# Editing a nanobody against the Doc toxin

The starting design is a 117-residue nanobody modelled against Doc, the death on curing toxin from Pseudomonadota. All structures and outcomes here are computed predictions, not experimental results.

Target sequence: MTAHWTLKARHRLQQLYDHIAKDQPENAQRFVDRLTRRADALAAHPLVGQMVEQYQREDIREVYEGHYRMIYRVLSDHIDILTVRHGARLLPERLRNL

Starting nanobody: EVQLVESGGGLVQPGGSLRLSCAASGGPISRYNIGWFRQAPGKEREFVAAINPSGTITAYADSVKGRFTISADNSKNTAYLQMNSLKPEDTAVYYCAKYDSGGTPDWGQGTLVTVSS

Predicted starting complex, target first:
């Protein structure tokens, strides 16, 4: 079972990388590696995250990596990483705007 | 506290079928996400299949999709892994696990499946 990053999730990851890399490119790479390793670990335990209560869908789940919220969808043969965002940010009301 | 016991392993020819059982005691299995994992000699334990408490979400490893089916019967307090079209590479000790809200898997003792070539 594998983790797939959606286009939006990859864009968000790139934005986080670019922000850190302005001053500290090695720290930016370590941060991305940490999130990527967490996503791969989720594929080994796809139901480990809790349902995102706001969306009330059992296939939409979350884990935290540090202060960042990784929100993912469970499919039959893979997971999709939908977004990575700071845990203090409010989620959009509708799942499609995530 | 809930304990899990796997059973149903054995020796089977390639192309054969087995059904593994994961019986829960000390509480309802329906409170947990349940996963099946396997470990071949000299390899790391790998994900096989998972099912949520309501049975509405299932997930499978690519290597078993279409051949294996996870299910649960809450009246018998048992989860199952139906394994069809077995191959020699399916030879492993199979474990079931439960997850609580903290996400730490709690393992059963395992059951050996041997698929002879």

Numbering is sequential along each chain, and residues belong to the nanobody unless marked as the target's.

The nanobody sits mainly on target loops. Phe37, Tyr99, Pro105 and Trp107 surround target His45, while Asn33 and Ala50 rest against target Leu47. In CDR2, Asn52 and Ser54 hydrogen-bond to target Glu58. From the framework, Phe47 covers target Met1, Ala44 and Pro46, Tyr60 shares a backbone hydrogen bond with target Ser76, and Lys65 forms a salt bridge with target Asp77.

## Gly103Val

Gly103 in CDR3 grazes target Val48. Is valine here favourable for binding?

Prediction: No, unfavourable. The variant cannot be placed reliably on the target. The loop may need glycine's flexibility or small size.

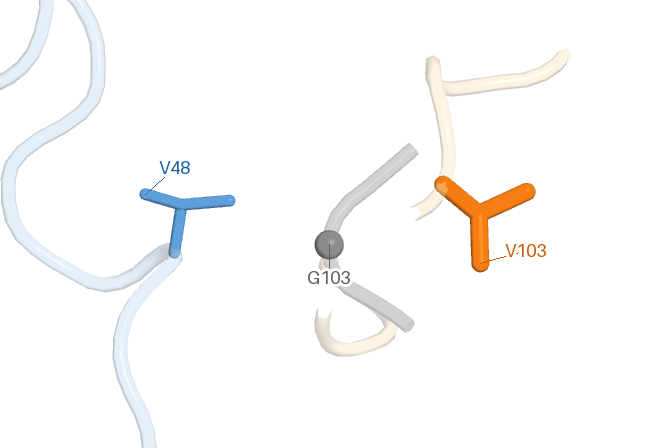
Gly103Val near target Val48, with the old side chain gray, the new one orange and target residues blue. These views use one predicted model apiece and draw its polar contacts as dashes; some don't hold up in repeat predictions, and the text doesn't count them.

## Asn52Tyr/Ser101Thr

Asn52 hydrogen-bonds to target Glu58, and the backbone of Ser101 in CDR3 to target Gln50. With both edits, does binding drop?

Prediction: Yes, it drops. No dependable pose emerges. Tyrosine may crowd target Glu58, though threonine could also be responsible.

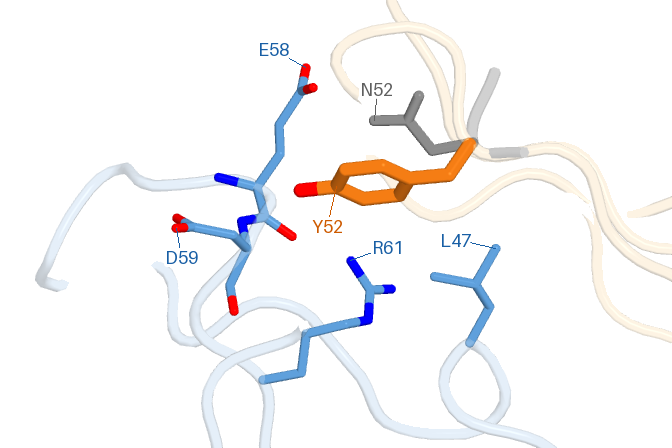
Asn52Tyr with target Leu47, Glu58, Asp59 and Arg61.

## Tyr99Lys/Ser101Ala

Tyr99 in CDR3 hydrogen-bonds to target His45 and lies against target His45 and Val48; Ser101 bonds to target Gln50. What do these edits do to binding?

Prediction: They weaken it. The pose becomes uncertain. Losing the aromatic ring is a plausible cause, since alanine could still make a backbone bond, but neither edit is isolated.

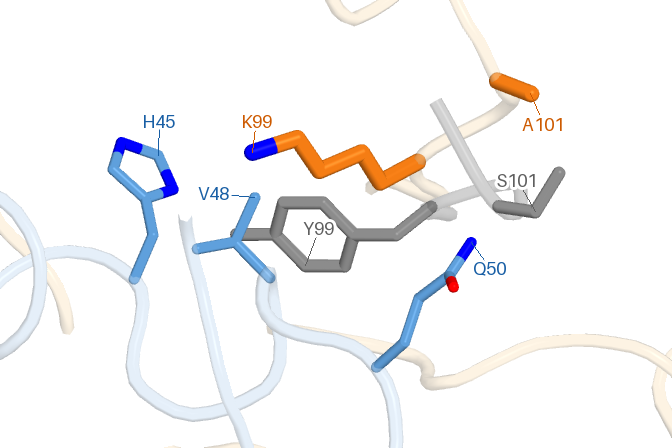
Tyr99Lys/Ser101Ala overlaid on the earlier pose, with target His45, Val48 and Gln50.

## Asn52Ser

This edit shortens a side chain that bonds to target Glu58. Is it deleterious to binding?

Prediction: No, it is highly advantageous, and the variant becomes the current lead. Ser52 keeps the bond and also packs against target Glu58, while Ser54 adds a backbone bond to that glutamate. Asn33 trades its bond to target Leu47 for one to target Arg61, and Ala59 leaves target Met1. The smaller serine probably lets CDR2 settle closer around the carboxylate.

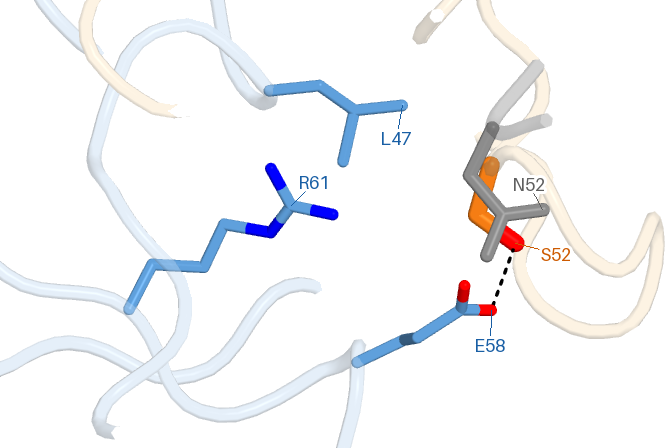
Asn52Ser with target Leu47, Glu58 and Arg61.

## Asn33Pro/Pro105Ala

Asn33 in CDR1 contacts target Leu47 and Arg61, while Pro105 in CDR3 now only brushes target His45. Does this variant lose affinity?

Prediction: No, it gains affinity and becomes the current lead. Pro33 keeps only the contact with target Leu47, and Ala105 has no stable partner. Ala59 returns to target Met1, and Tyr99 engages target His45 as it does in the starting design. Proline's nonpolar ring may suit the leucine, but either edit could explain the gain.

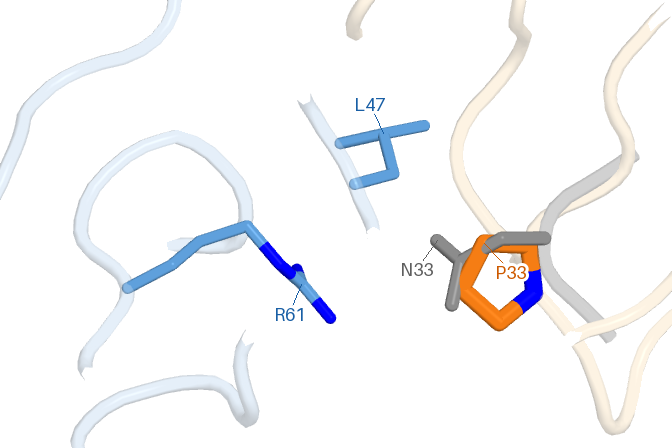
Asn33Pro with target Leu47 and Arg61.

## Ile57Val/Asp100Ser

Ile57 in CDR2 lies against target Glu58, Asp59 and Val74, and Asp100 in CDR3 skims target Gln50. Is binding diminished in this variant?

Prediction: No, it is enhanced, and both edits join the current lead. The contacts are unchanged and do not explain why. Removing a negative charge or trimming position 57 might help.

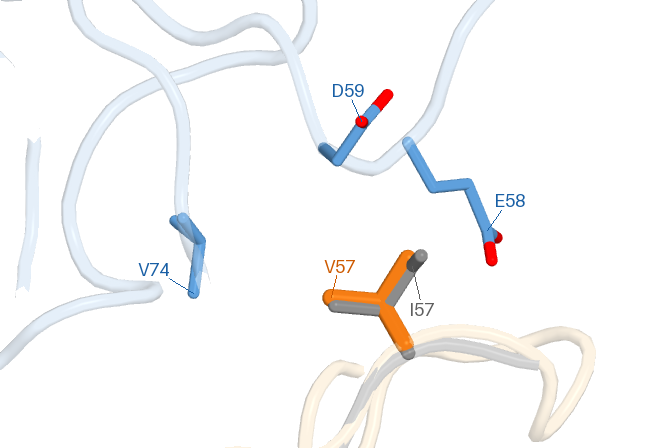
Ile57Val with target Glu58, Asp59 and Val74.

## Tyr99Gly

Glycine removes the side chain that meets target His45 and Val48. Is that favourable for binding?

Prediction: No, strongly unfavourable. Gly99 only brushes target Leu47 and Val48, and Ser101 loses its backbone bond to target Gln50. Tyrosine probably both fills this space and steadies CDR3.

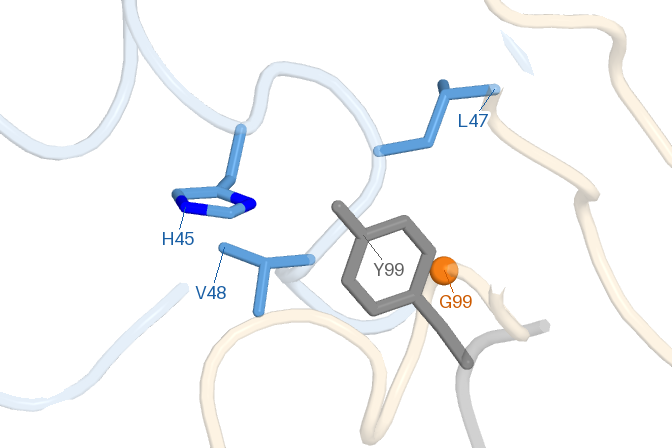
Tyr99Gly with target His45, Leu47 and Val48.

## Pro33Phe/Val57Lys

Pro33 rests on target Leu47, and Val57 on target Glu58, Asp59 and Val74. If both are enlarged, does binding drop?

Prediction: Yes, sharply. No reliable pose is found. Either side chain may be too large for its site, even though lysine complements the nearby acids in charge.

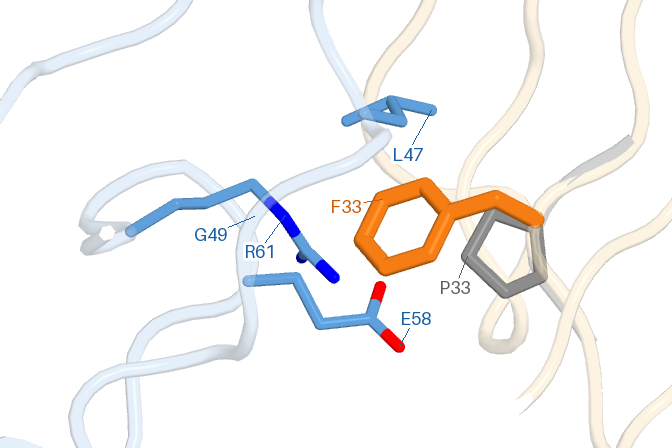
Pro33Phe overlaid on the earlier pose, with target Leu47, Gly49, Glu58 and Arg61.

## Val57Thr

Threonine swaps a methyl for a hydroxyl where Val57 meets target Glu58, Asp59 and Val74. What does this do to binding?

Prediction: Nothing notable, so the current lead keeps valine. Thr57 retains target Asp59 and Val74, while Pro53 takes up contact with target Glu58. Shape seems to matter more here than polarity.

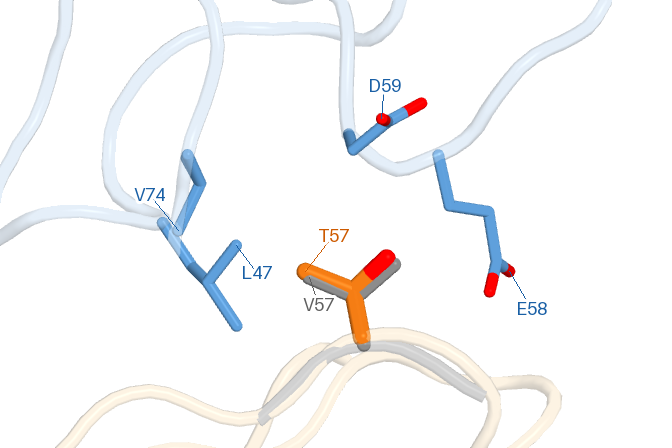
Val57Thr with target Leu47, Glu58, Asp59 and Val74.

## Val57Leu/Gly103Asn

Val57 touches target Glu58, Asp59 and Val74, while Gly103 grazes target Val48 and Gln50. Is this pair of edits deleterious to binding?

Prediction: Yes, severely. Asn103 gains a hydrogen bond to the backbone of target Val48, but Leu57 loses target Glu58. Leucine may fit less well than the beta-branched isoleucine, valine and threonine, or replacing glycine may strain CDR3.

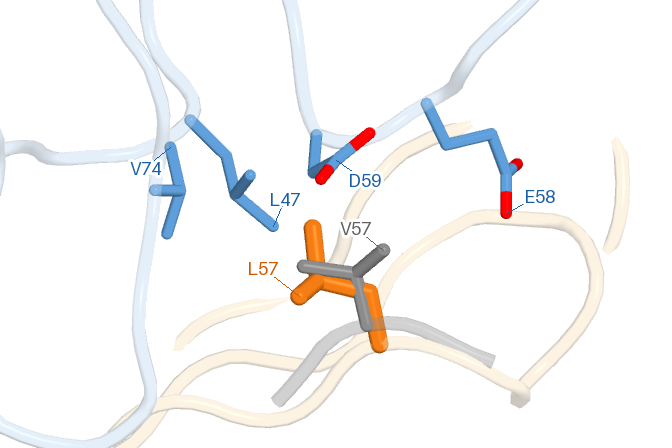
Val57Leu with target Leu47, Glu58, Asp59 and Val74.

## Ser52Asp/Ala59Arg

In CDR2, Ser52 bonds to target Glu58 and Ala59 touches target Met1. Does this variant lose affinity?

Prediction: Yes, a great deal. Its placement is uncertain. Aspartate probably repels target Glu58, and arginine may crowd target Met1, but their effects cannot be separated.

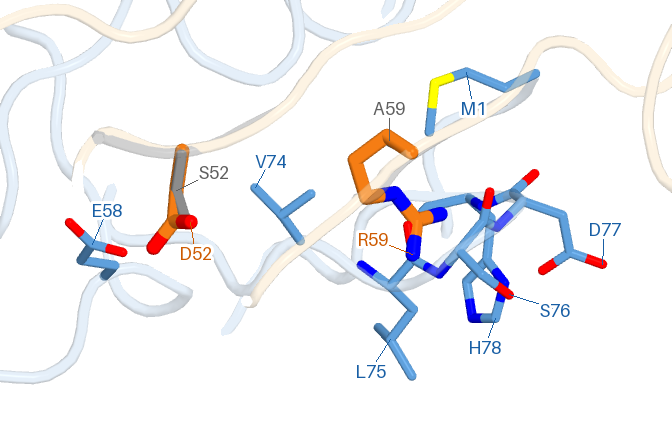
Ser52Asp/Ala59Arg overlaid on the earlier pose, with target residues including Met1, Glu58 and Asp77.

## Ser52Arg

Arginine puts a long, positive side chain where serine bonds to target Glu58. Is binding diminished?

Prediction: Yes, greatly. The variant has no trustworthy pose. Opposite charge apparently cannot compensate for bulk at this position.

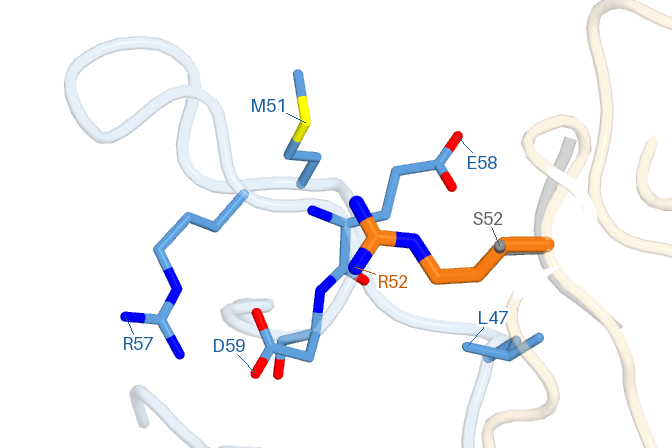
Ser52Arg overlaid on the earlier pose, with target Leu47, Met51, Arg57, Glu58 and Asp59.

## Gly102Arg

Gly102 in CDR3 makes only glancing contact with target Gln50. Is arginine here favourable for binding?

Prediction: It is neutral, and the edit is not kept. Arg102 finds no lasting partner on the target and probably points into solvent.

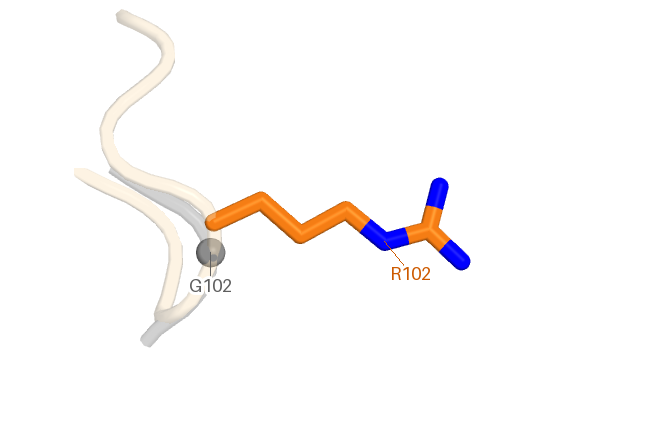
Gly102Arg, with no target residue near enough to draw.

## Ser54Lys/Ser101Arg

Ser54 bonds to target Glu58 through both side chain and backbone, and Ser101 to target Gln50 through its backbone. With both edits, does binding drop?

Prediction: No, it rises, and this variant becomes the current lead. The hydroxyl bond goes, but both backbone bonds survive. Lys54 lies against target Glu58 and Arg101 against target Gln50, while Thr56 adds a backbone bond to target Glu58. Extra packing and positive charge near the glutamate may both help, though neither edit is tested alone.

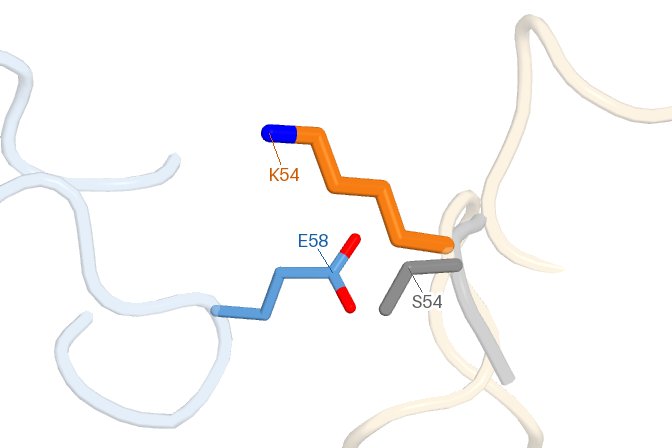
Ser54Lys with target Glu58.

## Ile51Leu/Gly103Lys

Ile51 in CDR2 lightly touches target Leu47, and Gly103 skims target Val48 and Gln50. What do these edits do to binding?

Prediction: They weaken it. Both new residues make only marginal contact. Tyr99 gains packing against target Leu47 but loses its bond to target His45, and Trp107 leaves that histidine too. Replacing glycine may shift CDR3, consistent with the other edits at position 103, although Leu51 could contribute.

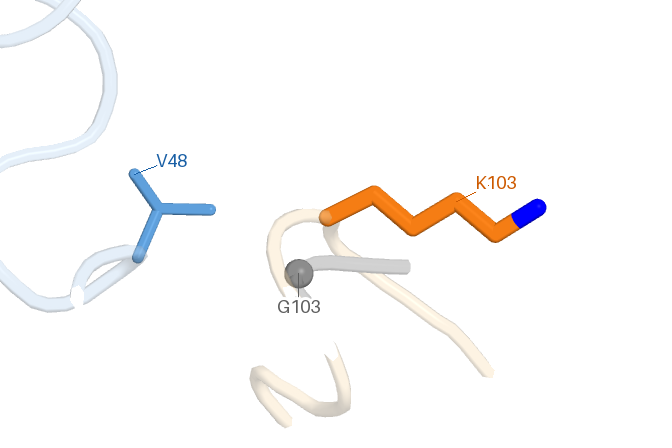
Gly103Lys with target Val48.

## Ser52Asn/Tyr99Phe

Ser52 hydrogen-bonds to target Glu58, and Tyr99 to target His45. Is restoring asparagine while removing the tyrosine hydroxyl deleterious to binding?

Prediction: Yes, highly deleterious. No convincing pose emerges. Asparagine may disturb the fit of CDR2, and phenylalanine cannot make the hydroxyl's bond.

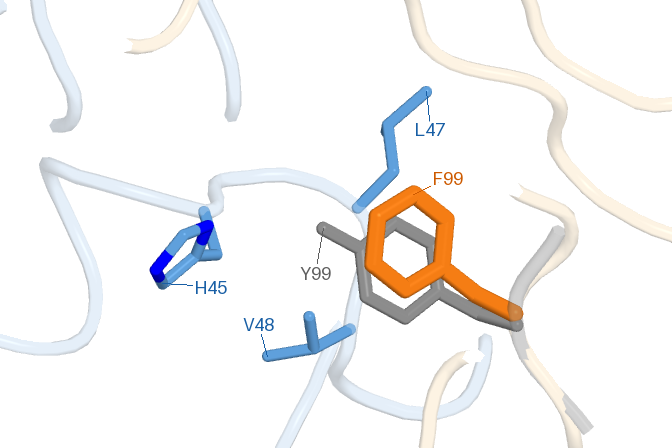
Tyr99Phe with target His45, Leu47 and Val48.

## Tyr99Asp

A short acid replaces the ring lying against target His45 and Val48. Does the variant lose affinity?

Prediction: Yes, the loss is large. Asp99 touches target Leu47 instead, and Trp107 loses target His45. As with glycine and lysine, the missing aromatic surface is a likely cause.

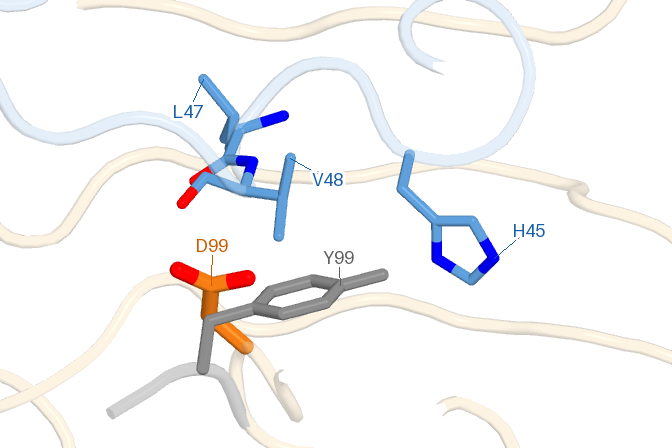
Tyr99Asp with target His45, Leu47 and Val48.

## Ser52Asn

Ser52, which bonds to and packs against target Glu58, reverts to asparagine on its own. Is binding diminished?

Prediction: Yes, greatly. Asn52 still bonds to target Glu58, but Lys54 and Thr56 lose their hydrogen bonds to it. Serine's value therefore seems to lie in letting its neighbours reach the glutamate. This edit could also account for the Ser52Asn/Tyr99Phe result, leaving phenylalanine's effect unresolved.

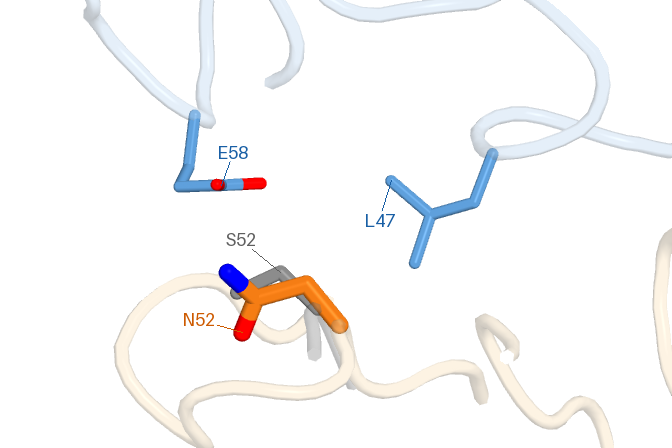
Ser52Asn with target Leu47 and Glu58.

## What Doc wants from a binder

The best design overall carries Asn33Pro/Asn52Ser/Ser54Lys/Ile57Val/Asp100Ser/Ser101Arg/Pro105Ala. Its interface is confidently modelled, and it is predicted to bind far better than the starting design.

Final nanobody: EVQLVESGGGLVQPGGSLRLSCAASGGPISRYPIGWFRQAPGKEREFVAAISPKGTVTAYADSVKGRFTISADNSKNTAYLQMNSLKPEDTAVYYCAKYSRGGTADWGQGTLVTVSS

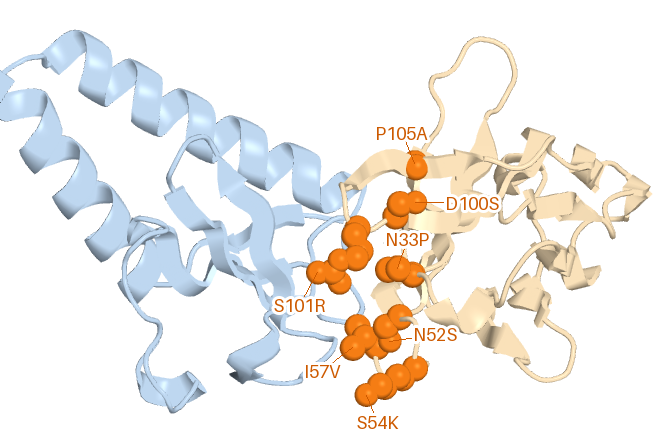
The final complex, with the target pale blue, the nanobody pale orange and side chains that differ from the start as orange spheres.

The predictions favour a CDR2 that closes around target Glu58, with a small serine at 52 and further hydrogen bonds from positions 54 and 56. They also favour tyrosine at 99, joining Phe37 and Trp107 around target His45, and a compact valine or threonine at 57 against target Asp59 and Val74.

Proline at 33 against target Leu47 and long, positive side chains at 54 and 101 are supported only by paired edits. Framework residues Phe47, Tyr60 and Lys65 keep their contacts but are untested.

The predictions argue against bulky or acidic residues at 52, and even asparagine there. They also disfavour removing the ring at 99 and replacing Gly103. Larger side chains at 33, 57 and 59 look risky too, though that evidence comes only from combined edits.